The binding site on this MoaD/ThiS family protein from Thermoplasma posed a mixed chemical problem. Its strands displayed aromatic and aliphatic side chains beside arginines, and a neighboring loop offered hydroxyls and backbone groups. A binder had to cover the nonpolar surface while leaving the polar groups with partners or access to water.

Target sequence: MRIRIRVLSHFSSALGFDESSFSIGEGITFAELRSKLIEQFSAFVRPIEIGMYVNMKPVPDDYTMMDGDIVYVFPRSSTP

Starting design, a helical minibinder of 80 residues: MSIEDMSLAEIAQLGETFRRDPRRGERILRRRGVRSARELARIARRILRERRGRMSPDDFYFLREVLDVIIRLYRRLEAQ

Co-folded model of the target and the binder:
Amino acid sequence: MRIRIRVLSHFSSALGFDESSFSIGEGITFAELRSKLIEQFSAFVRPIEIGMYVNMKPVPDDYTMMDGDIVYVFPRSSTP
Amino acid sequence: MSIEDMSLAEIAQLGETFRRDPRRGERILRRRGVRSARELARIARRILRERRGRMSPDDFYFLREVLDVIIRLYRRLEAQ
């Protein structure tokens, strides 16, 4: 299935994209997806500094990702 | 009605509207009394100041980043 990752703020410069589509396995949970994304971000930001919303809202760790989901990635810091 | 009365969900939806159709996003802002990206930036700082501590930290960081996206898209529209 396909999802979209939207990287907000200065994170997009660090990662080299502001929006991209990805194919992922069926049945992957939000927690599993977050772990994969954190591995890609870890060279640039610490995991505690990364916020992730699905379709503009928080989801529980056991949320099963759905085709067409949009994941928003944003900094968790008082400094933009 | 002022943009300062909009909920986080409404502001996030406005961001999606701006991504798809910048001129429609501009019309929505003008109806709410915002006539420029510079004015929006000033109002956004006020929104963030007034809502800090009144919502979850993650909601606040997400709000900040969505407002920043809208300001950038509006600036881009003005430069055309």
């Amino acid at each position: 299935m396909r999802i979209r990752i939207r990287v907000l703020s200065h994170f997009s410069s660090a990662l080299g994209f502001d929006e991209s589509s990805f194919s992922i396995g069926e049945g992957i949970t939000f927690a599993e997806l977050r772990s994969k994304l954190i591995e890609q971000f870890s060279a640039f930001v610490r995991p505690i500094e990364i916020g992730m919303y699905v379709n503009m809202k928080p989801v529980p760790d056991d949320y099963t990702m759905m085709d067409g989901d949009i994941v928003y990635v944003f900094p968790r810091s008082s400094t933009p | 009605m002022s943009i300062e009365d909009m909920s986080l969900a409404e502001i996030a939806q406005l961001g999606e509207t701006f991504r798809r159709d910048p001129r429609r996003g501009e019309r929505i802002l003008r109806r709410r009394g915002v006539r420029s990206a510079r004015e929006l930036a000033r109002i956004a700082r006020r929104i963030l100041r007034e809502r800090r501590g009144r919502m979850s930290p993650d909601d606040f960081y997400f709000l900040r980043e969505v407002l920043d996206v809208i300001i950038r898209l509006y600036r881009r529209l003005e430069a055309q």

All structures were generated by modelling, and the effects on binding were predicted from those models, with nothing measured. Each mutant was made from the best design so far and compared with it; mutations always refer to the binder.

## Mutant 1

A12G+R19P+Y61F+R64I altered both contacting helices. In helix 1, A12 had touched target M56 and R19 target R6; in helix 4, Y61 had rested on target F74, R76 and S77, and R64 had hydrogen-bonded to the backbone of target P75 and S77. The predicted loss was large. No reliable binding pose emerged, perhaps because glycine and proline destabilize helices and isoleucine cannot replace arginine's hydrogen bonds.

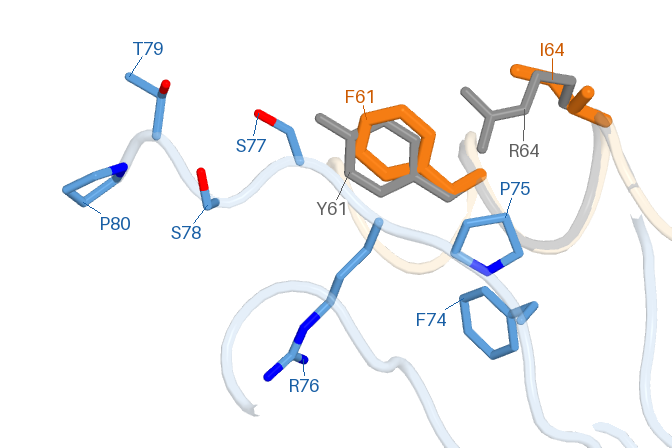
Y61F and R64I near target F74 to P80, with old side chains gray, new ones orange and target residues blue. Each close-up shows one of several predicted models, with close polar atoms joined by dashes; the text follows the consensus of the predictions, so the two can differ.

## Mutant 2

R19F+G53E+S56P+D59E changed R19, beside target R6, and D59, hydrogen-bonded to target Y53, along with two loop residues making little or no contact. The calculation strongly disfavored it. The binder could not be placed with confidence, leaving the cause open.

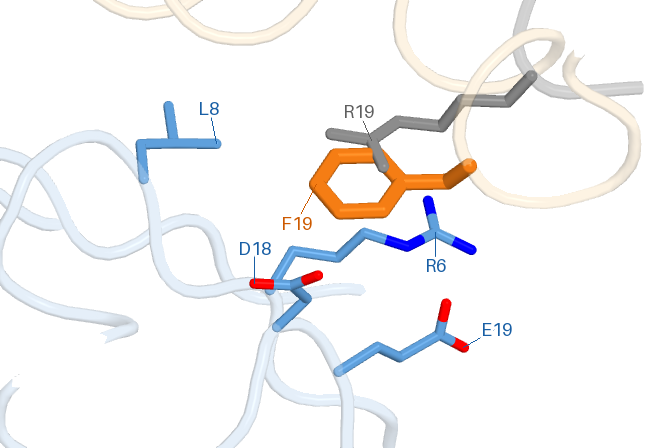
R19F with target R6, L8, D18 and E19.

## Mutant 3

In R52S+D58L+D59L+F62M, R52 had lacked a steady partner, D58 had paired with target R76, and D59 had bonded to target Y53. F62 had sat among target L8, Y53, M56, Y72 and F74. The set was predicted to be highly deleterious. No dependable pose remained, plausibly because polar anchors and aromatic packing were removed together.

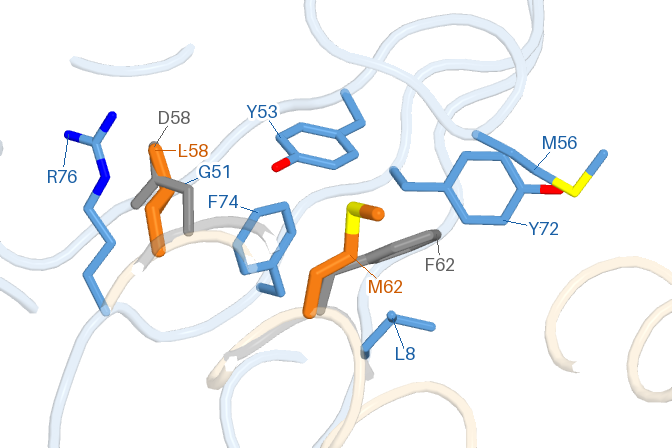
F62M and D58L, overlaid on the earlier pose, near target Y53, F74 and R76.

## Mutant 4

A12L+D58E+Y61F+F62V replaced the binder residues facing target M56, R76 and the patch around F74. The modelled interface deteriorated sharply, with no trustworthy pose. Valine may have been too short to fill the space left by phenylalanine, though its effect was not isolated.

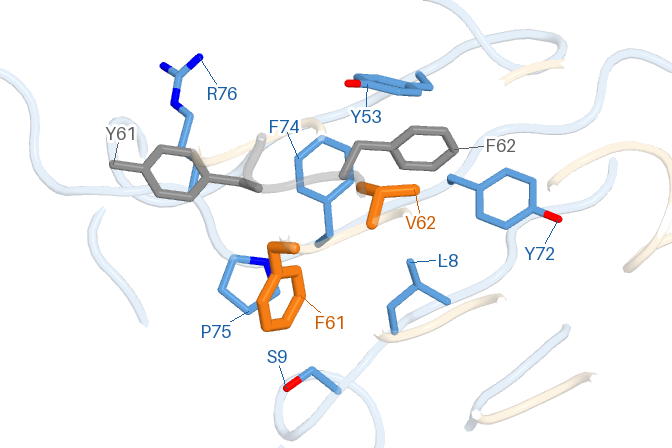
F62V and Y61F with target L8, Y53, Y72 and F74.

## Mutant 5

E16Y+Y61Q+F62W+E65I exchanged both central aromatics and two glutamates. E16 had bonded to target R6 and Y72, while E65 had bonded to target S9 and lain against L8, F74 and P75. A large loss was predicted, and the binding geometry was uncertain. Removing both carboxylates may have cost more than added nonpolar surface could repay.

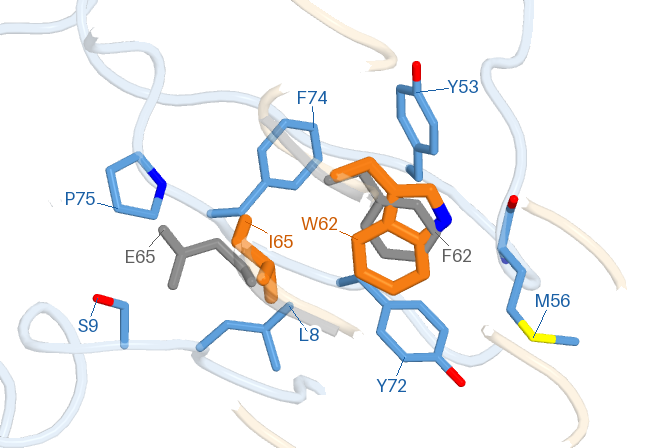
F62W and E65I, overlaid on the earlier pose, near target L8, S9 and F74.

## Mutant 6

E16Q+R19W+Y61E+E65N changed two neighbors of target R6 and two residues lying against target F74. It was heavily disfavored by the calculation and gave no convincing pose. F62 was still present, so that ring was evidently insufficient without its surroundings.

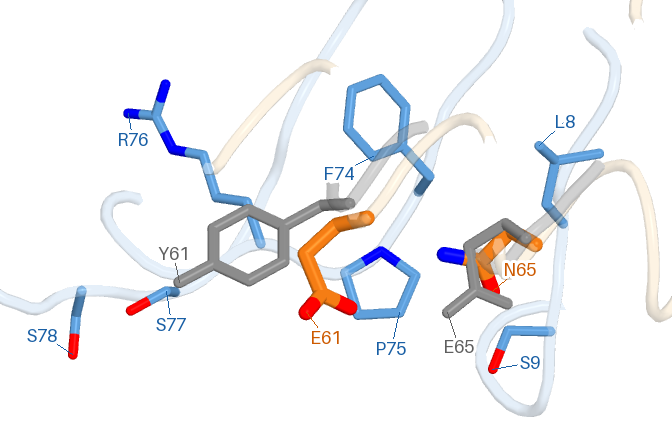
E65N and Y61E with target S9, F74 and R76.

## Mutant 7

E16N+R52A+D58G+E65Y removed the acidic partners of target R6, R76 and S9, plus a loop arginine without steady contact. The combination was predicted to be strongly deleterious. Lost salt bridges were a plausible cause, but there was no reliable pose to inspect.

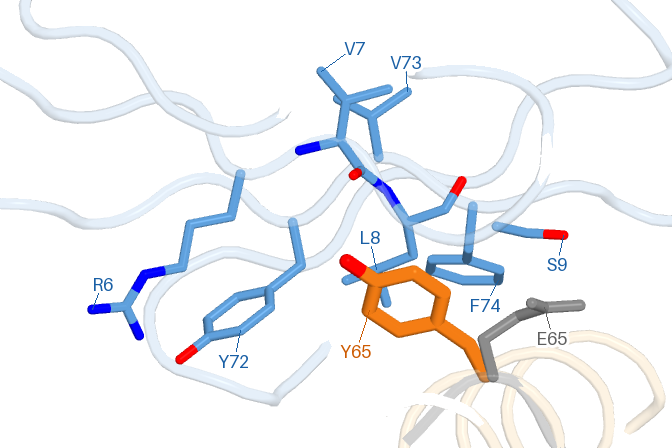
E65Y, overlaid on the earlier pose, near target L8, S9 and F74.

## Mutant 8

D58E+D59E+Y61F+F62V altered the stretch of helix 4 covering target Y53, F74 and R76. The predicted loss was large, and placement was again uncertain. Charge was conserved throughout, which suggested that side-chain length, shape or the tyrosine hydroxyl mattered here.

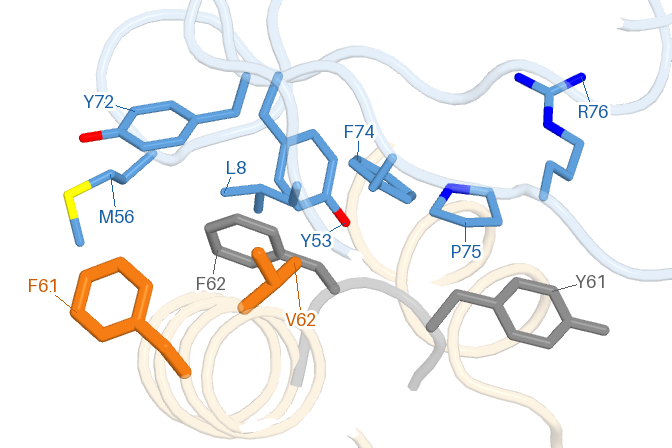
F62V and Y61F with target Y53, M56, F74 and R76.

## Mutant 9

Y61Q replaced only the ring resting on target F74, R76 and S77. The modelled interface deteriorated. Q61 still touched target F74 and S77 but no longer R76; binder R64 lost its bonds to the target backbone, and binder E65 lost contact with target F74. The tyrosine probably helped hold its neighbors in position as well as supplying its own packing.

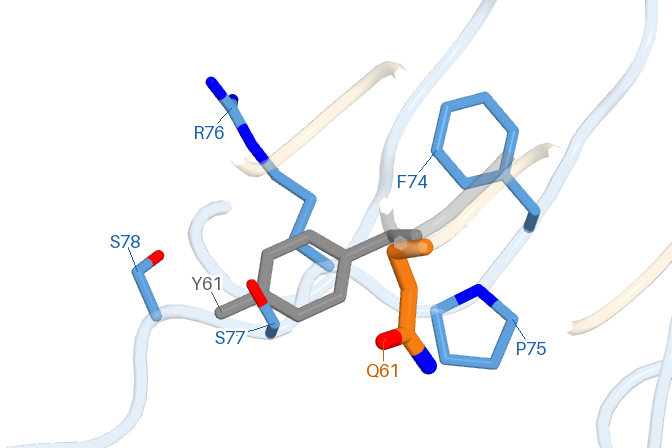
Y61Q beside target F74 to S78.

## Mutant 10

G15S added a small side chain at a helix 1 position with no consistent target contact. It was predicted to be beneficial and was carried forward. S15 had no steady partner either, and binder E65 stopped packing against target S9, so the contacts did not explain the gain. Replacing a flexible glycine may have steadied the helix.

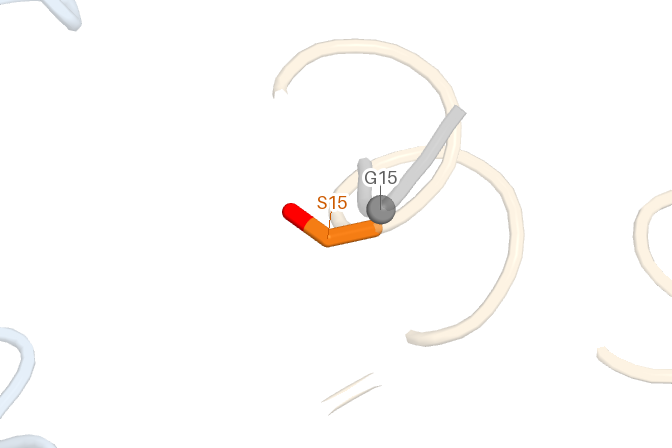
G15S, with no target residue near enough to draw.

## Mutant 11

R52K exchanged basic residues at a loop position that did not steadily engage the target. It was predicted to be neutral and was not kept. Lysine also found no partner, consistent with a position contributing little to the interface.

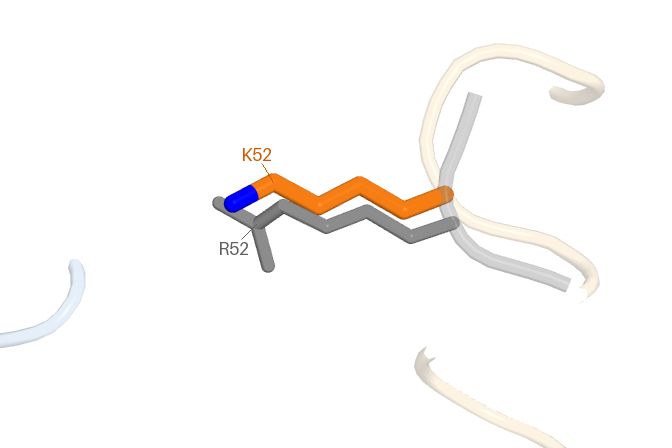
R52K, with no target residue within drawing range.

## Mutant 12

A12F+D58W+Y61Q+F62V enlarged residues touching target M56 and R76 and removed both rings from target F74. The calculation strongly disfavored it and yielded no dependable pose. Aromatics at new positions apparently could not make up for the original rings and salt bridge.

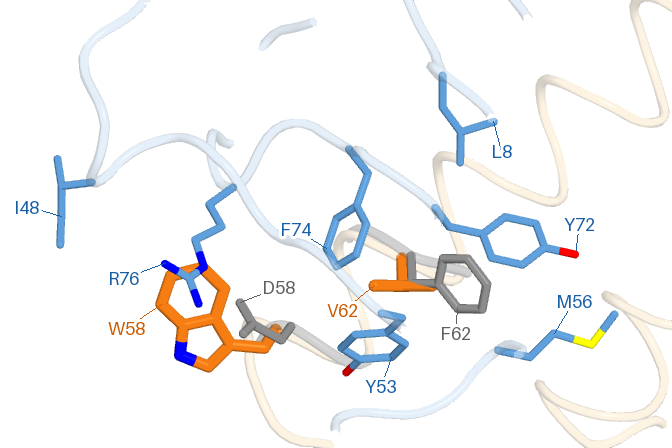
F62V and D58W, overlaid on the earlier pose, near target Y53, F74 and R76.

## Mutant 13

E16T+R19Y+D58F+Y61H replaced the salt-bridge partners of target R6 and R76, the arginine beside target R6, and the tyrosine on the target loop. The modelled interface deteriorated severely. With no settled pose, the loss of charge pairing was only one possible explanation.

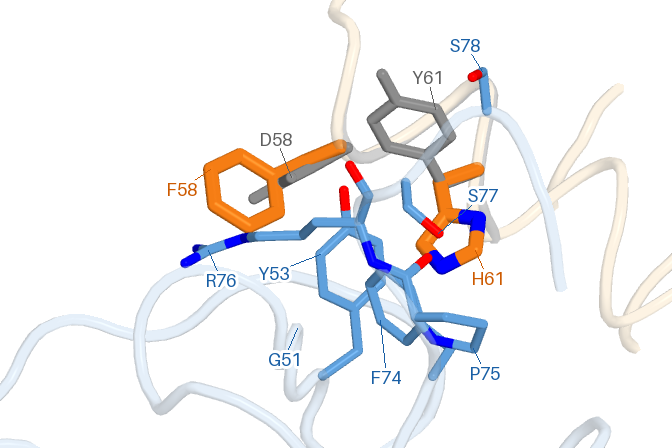
Y61H and D58F, overlaid on the earlier pose, near target Y53, F74 and R76.

## Mutant 14

Y61W enlarged a ring that lay on target F74, R76 and S77 and, in the best design so far, also hydrogen-bonded to the R76 backbone. The result was a predicted loss. W61 kept its packing on target F74 and R76 but lost the other contacts, the pose shifted, and binder R64 again lost its backbone bonds. As with glutamine, the replacement seemed unable to reproduce tyrosine's fit against the loop.

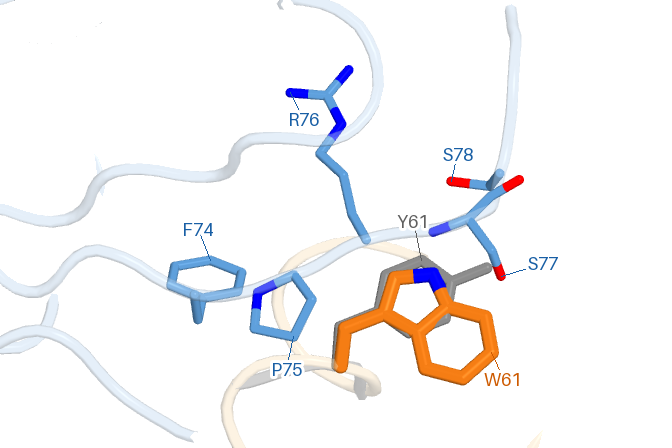
Y61W beside target F74 to S78.

## Mutant 15

A12K+R19K+D59S+Y61W changed residues contacting target M56, R6, Y53 and F74, respectively. It was predicted to be very deleterious, and no clear binding mode emerged. Y61W, already disfavored alone, probably contributed, but the other mutations could not be separated.

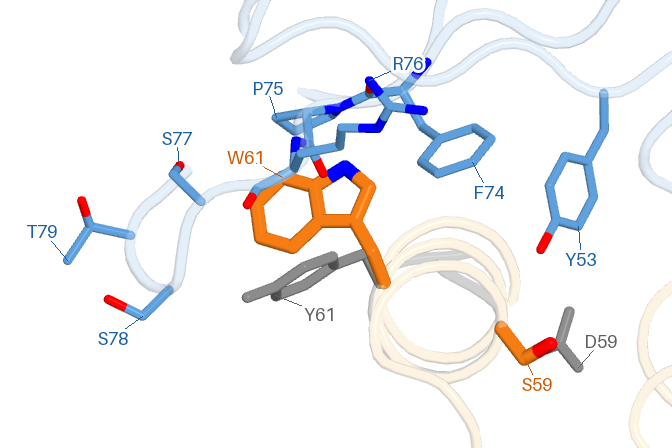
Y61W and D59S, overlaid on the earlier pose, near target Y53, F74 and R76.

## Mutant 16

In A9E+R19N+E39G+V69D, A9 and E39 had lacked steady contacts, R19 had placed its positive charge beside target R6, and V69 had grazed target L8. The modelled interface improved, and all four mutations were carried forward.

D69 formed a salt bridge with target R6 and packed against target L8. N19 stayed against target R6 and hydrogen-bonded to target E19, while E9 only brushed target M56 and G39 had no steady contact. Binder Q13 now reached target M56, and binder S15 bonded to target R6. Binder E16 gained a salt bridge to target R4 while giving up target M56 and Y72. Replacing repulsion with attraction around target R6 was the likely benefit, although no mutation was tested alone.

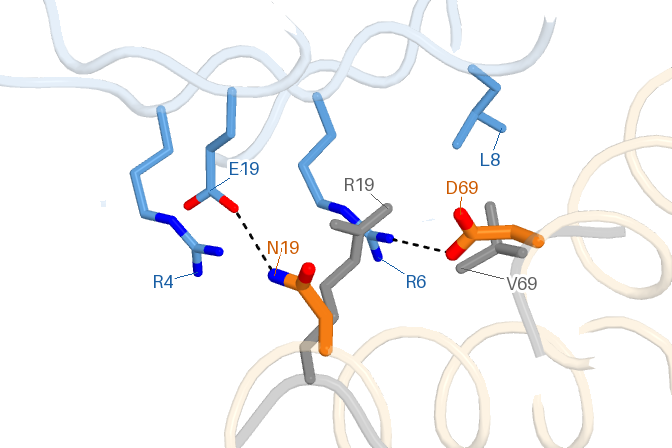
R19N and V69D with target R4, R6, L8 and E19.

## Mutant 17

E16D+Y61W+F62I+R64S shortened the partner of target R4 and R6, changed both rings on target F74, and removed the arginine bonded to the target loop. A large predicted loss followed, without a credible pose. The shorter side chains may have failed to reach their partners, compounding the effect of Y61W.

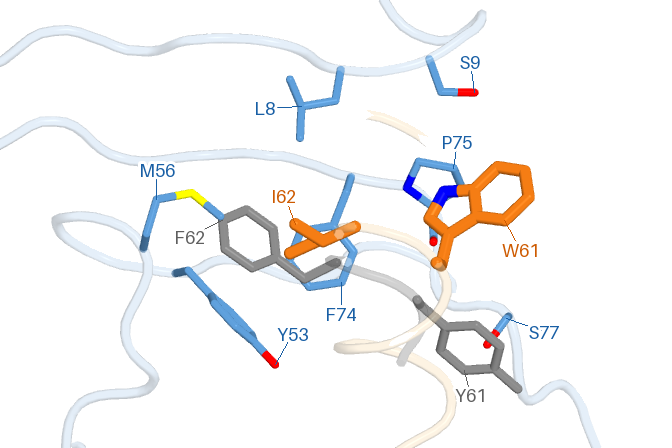
F62I and Y61W with target L8, Y53, F74 and S77.

## Mutant 18

N19E+D59S+Y61F+F62L changed the hydrogen-bond partners of target E19 and Y53 and the two rings around target F74. It was strongly disfavored, though a pose could still be modelled.

Binder E19 scarcely touched target R6 and lost the bond to target E19, possibly through repulsion. S59 preserved the bonds to target Y53, but F61 touched only target F74, and L62 missed target L8 and Y72. Binder Q13, S15 and D58 each lost an interaction. New contacts, including a bond from binder S56 to target Y53, did not compensate. Reduced packing and a disturbed polar network probably both contributed.

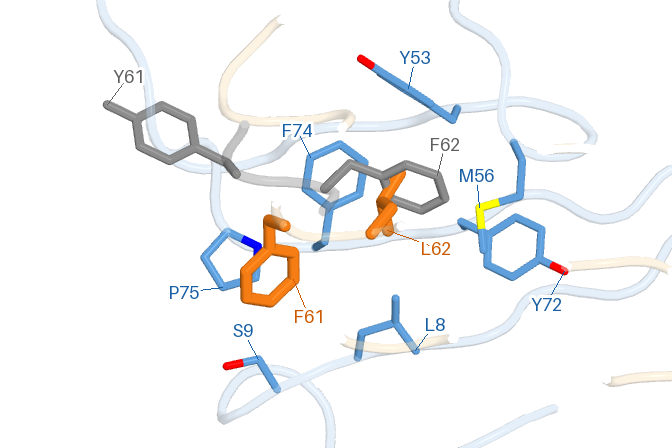
F62L and Y61F with target L8, Y53, Y72 and F74.

## Mutant 19

E10D+R35E+L73K+A79R changed four residues without steady target contacts. It was favored by the calculation, and all four mutations were kept. Only K73 approached the target, placing a positive charge near target R6, which would ordinarily be unfavorable. The contacts therefore did not explain the gain.

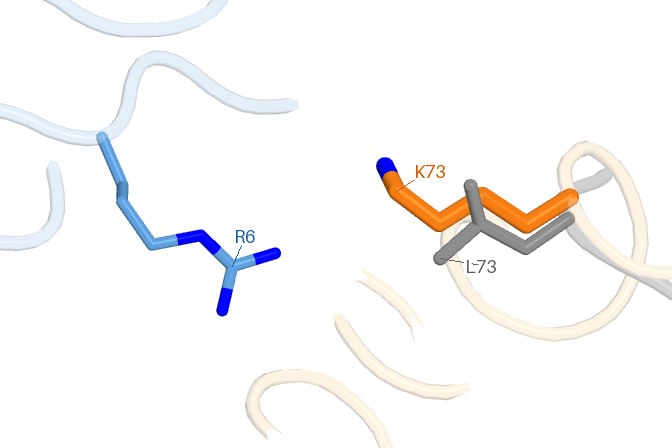
L73K beside target R6.

## What the predictions favored

Mutant 19 was the best design overall, with a large predicted gain over the start. It carried A9E+E10D+G15S+R19N+R35E+E39G+V69D+L73K+A79R.

Final sequence: MSIEDMSLEDIAQLSETFNRDPRRGERILRRRGVESARGLARIARRILRERRGRMSPDDFYFLREVLDDIIRKYRRLERQ

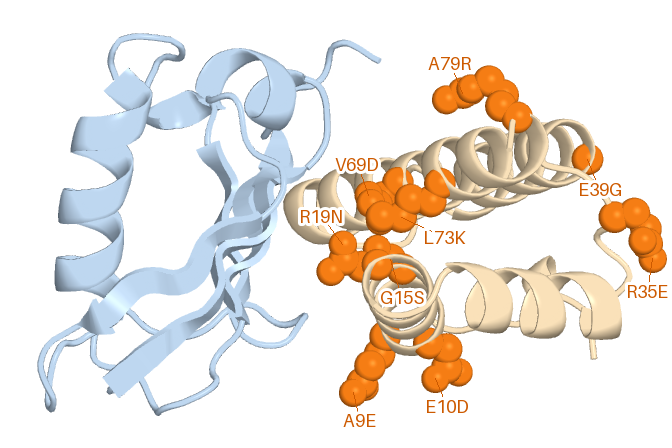
The final complex, with the target pale blue, the binder pale orange and side chains differing from the start as orange spheres.

The predictions favored an aromatic center on binder helix 4, with F62 covering target L8, Y53, M56, Y72 and F74, and Y61 lying along target F74 and the following loop. The evidence was clearest for Y61, where glutamine and tryptophan were each disfavored alone. Every mutant replacing F62 suffered a large predicted loss, but each also carried other mutations.

Around that center, the favored designs kept polar side chains matched to their partners: D58 to target R76, D59 to target Y53, R64 to the backbone of target P75 and S77, and E65 to target S9. Small A12 stayed against target M56. At the basic patch of target R4 and R6, they used acidic E16 and D69 with neutral, hydrogen-bonding S15 and N19. Apart from S15, these preferences rested on combined mutations and modelled contacts.

The predictions argued against resizing the central rings, stripping away the acidic partners of the target arginines, or replacing several established contacts at once. They favored preserving binder positions 58 to 65 and adjusting the polar residues around them.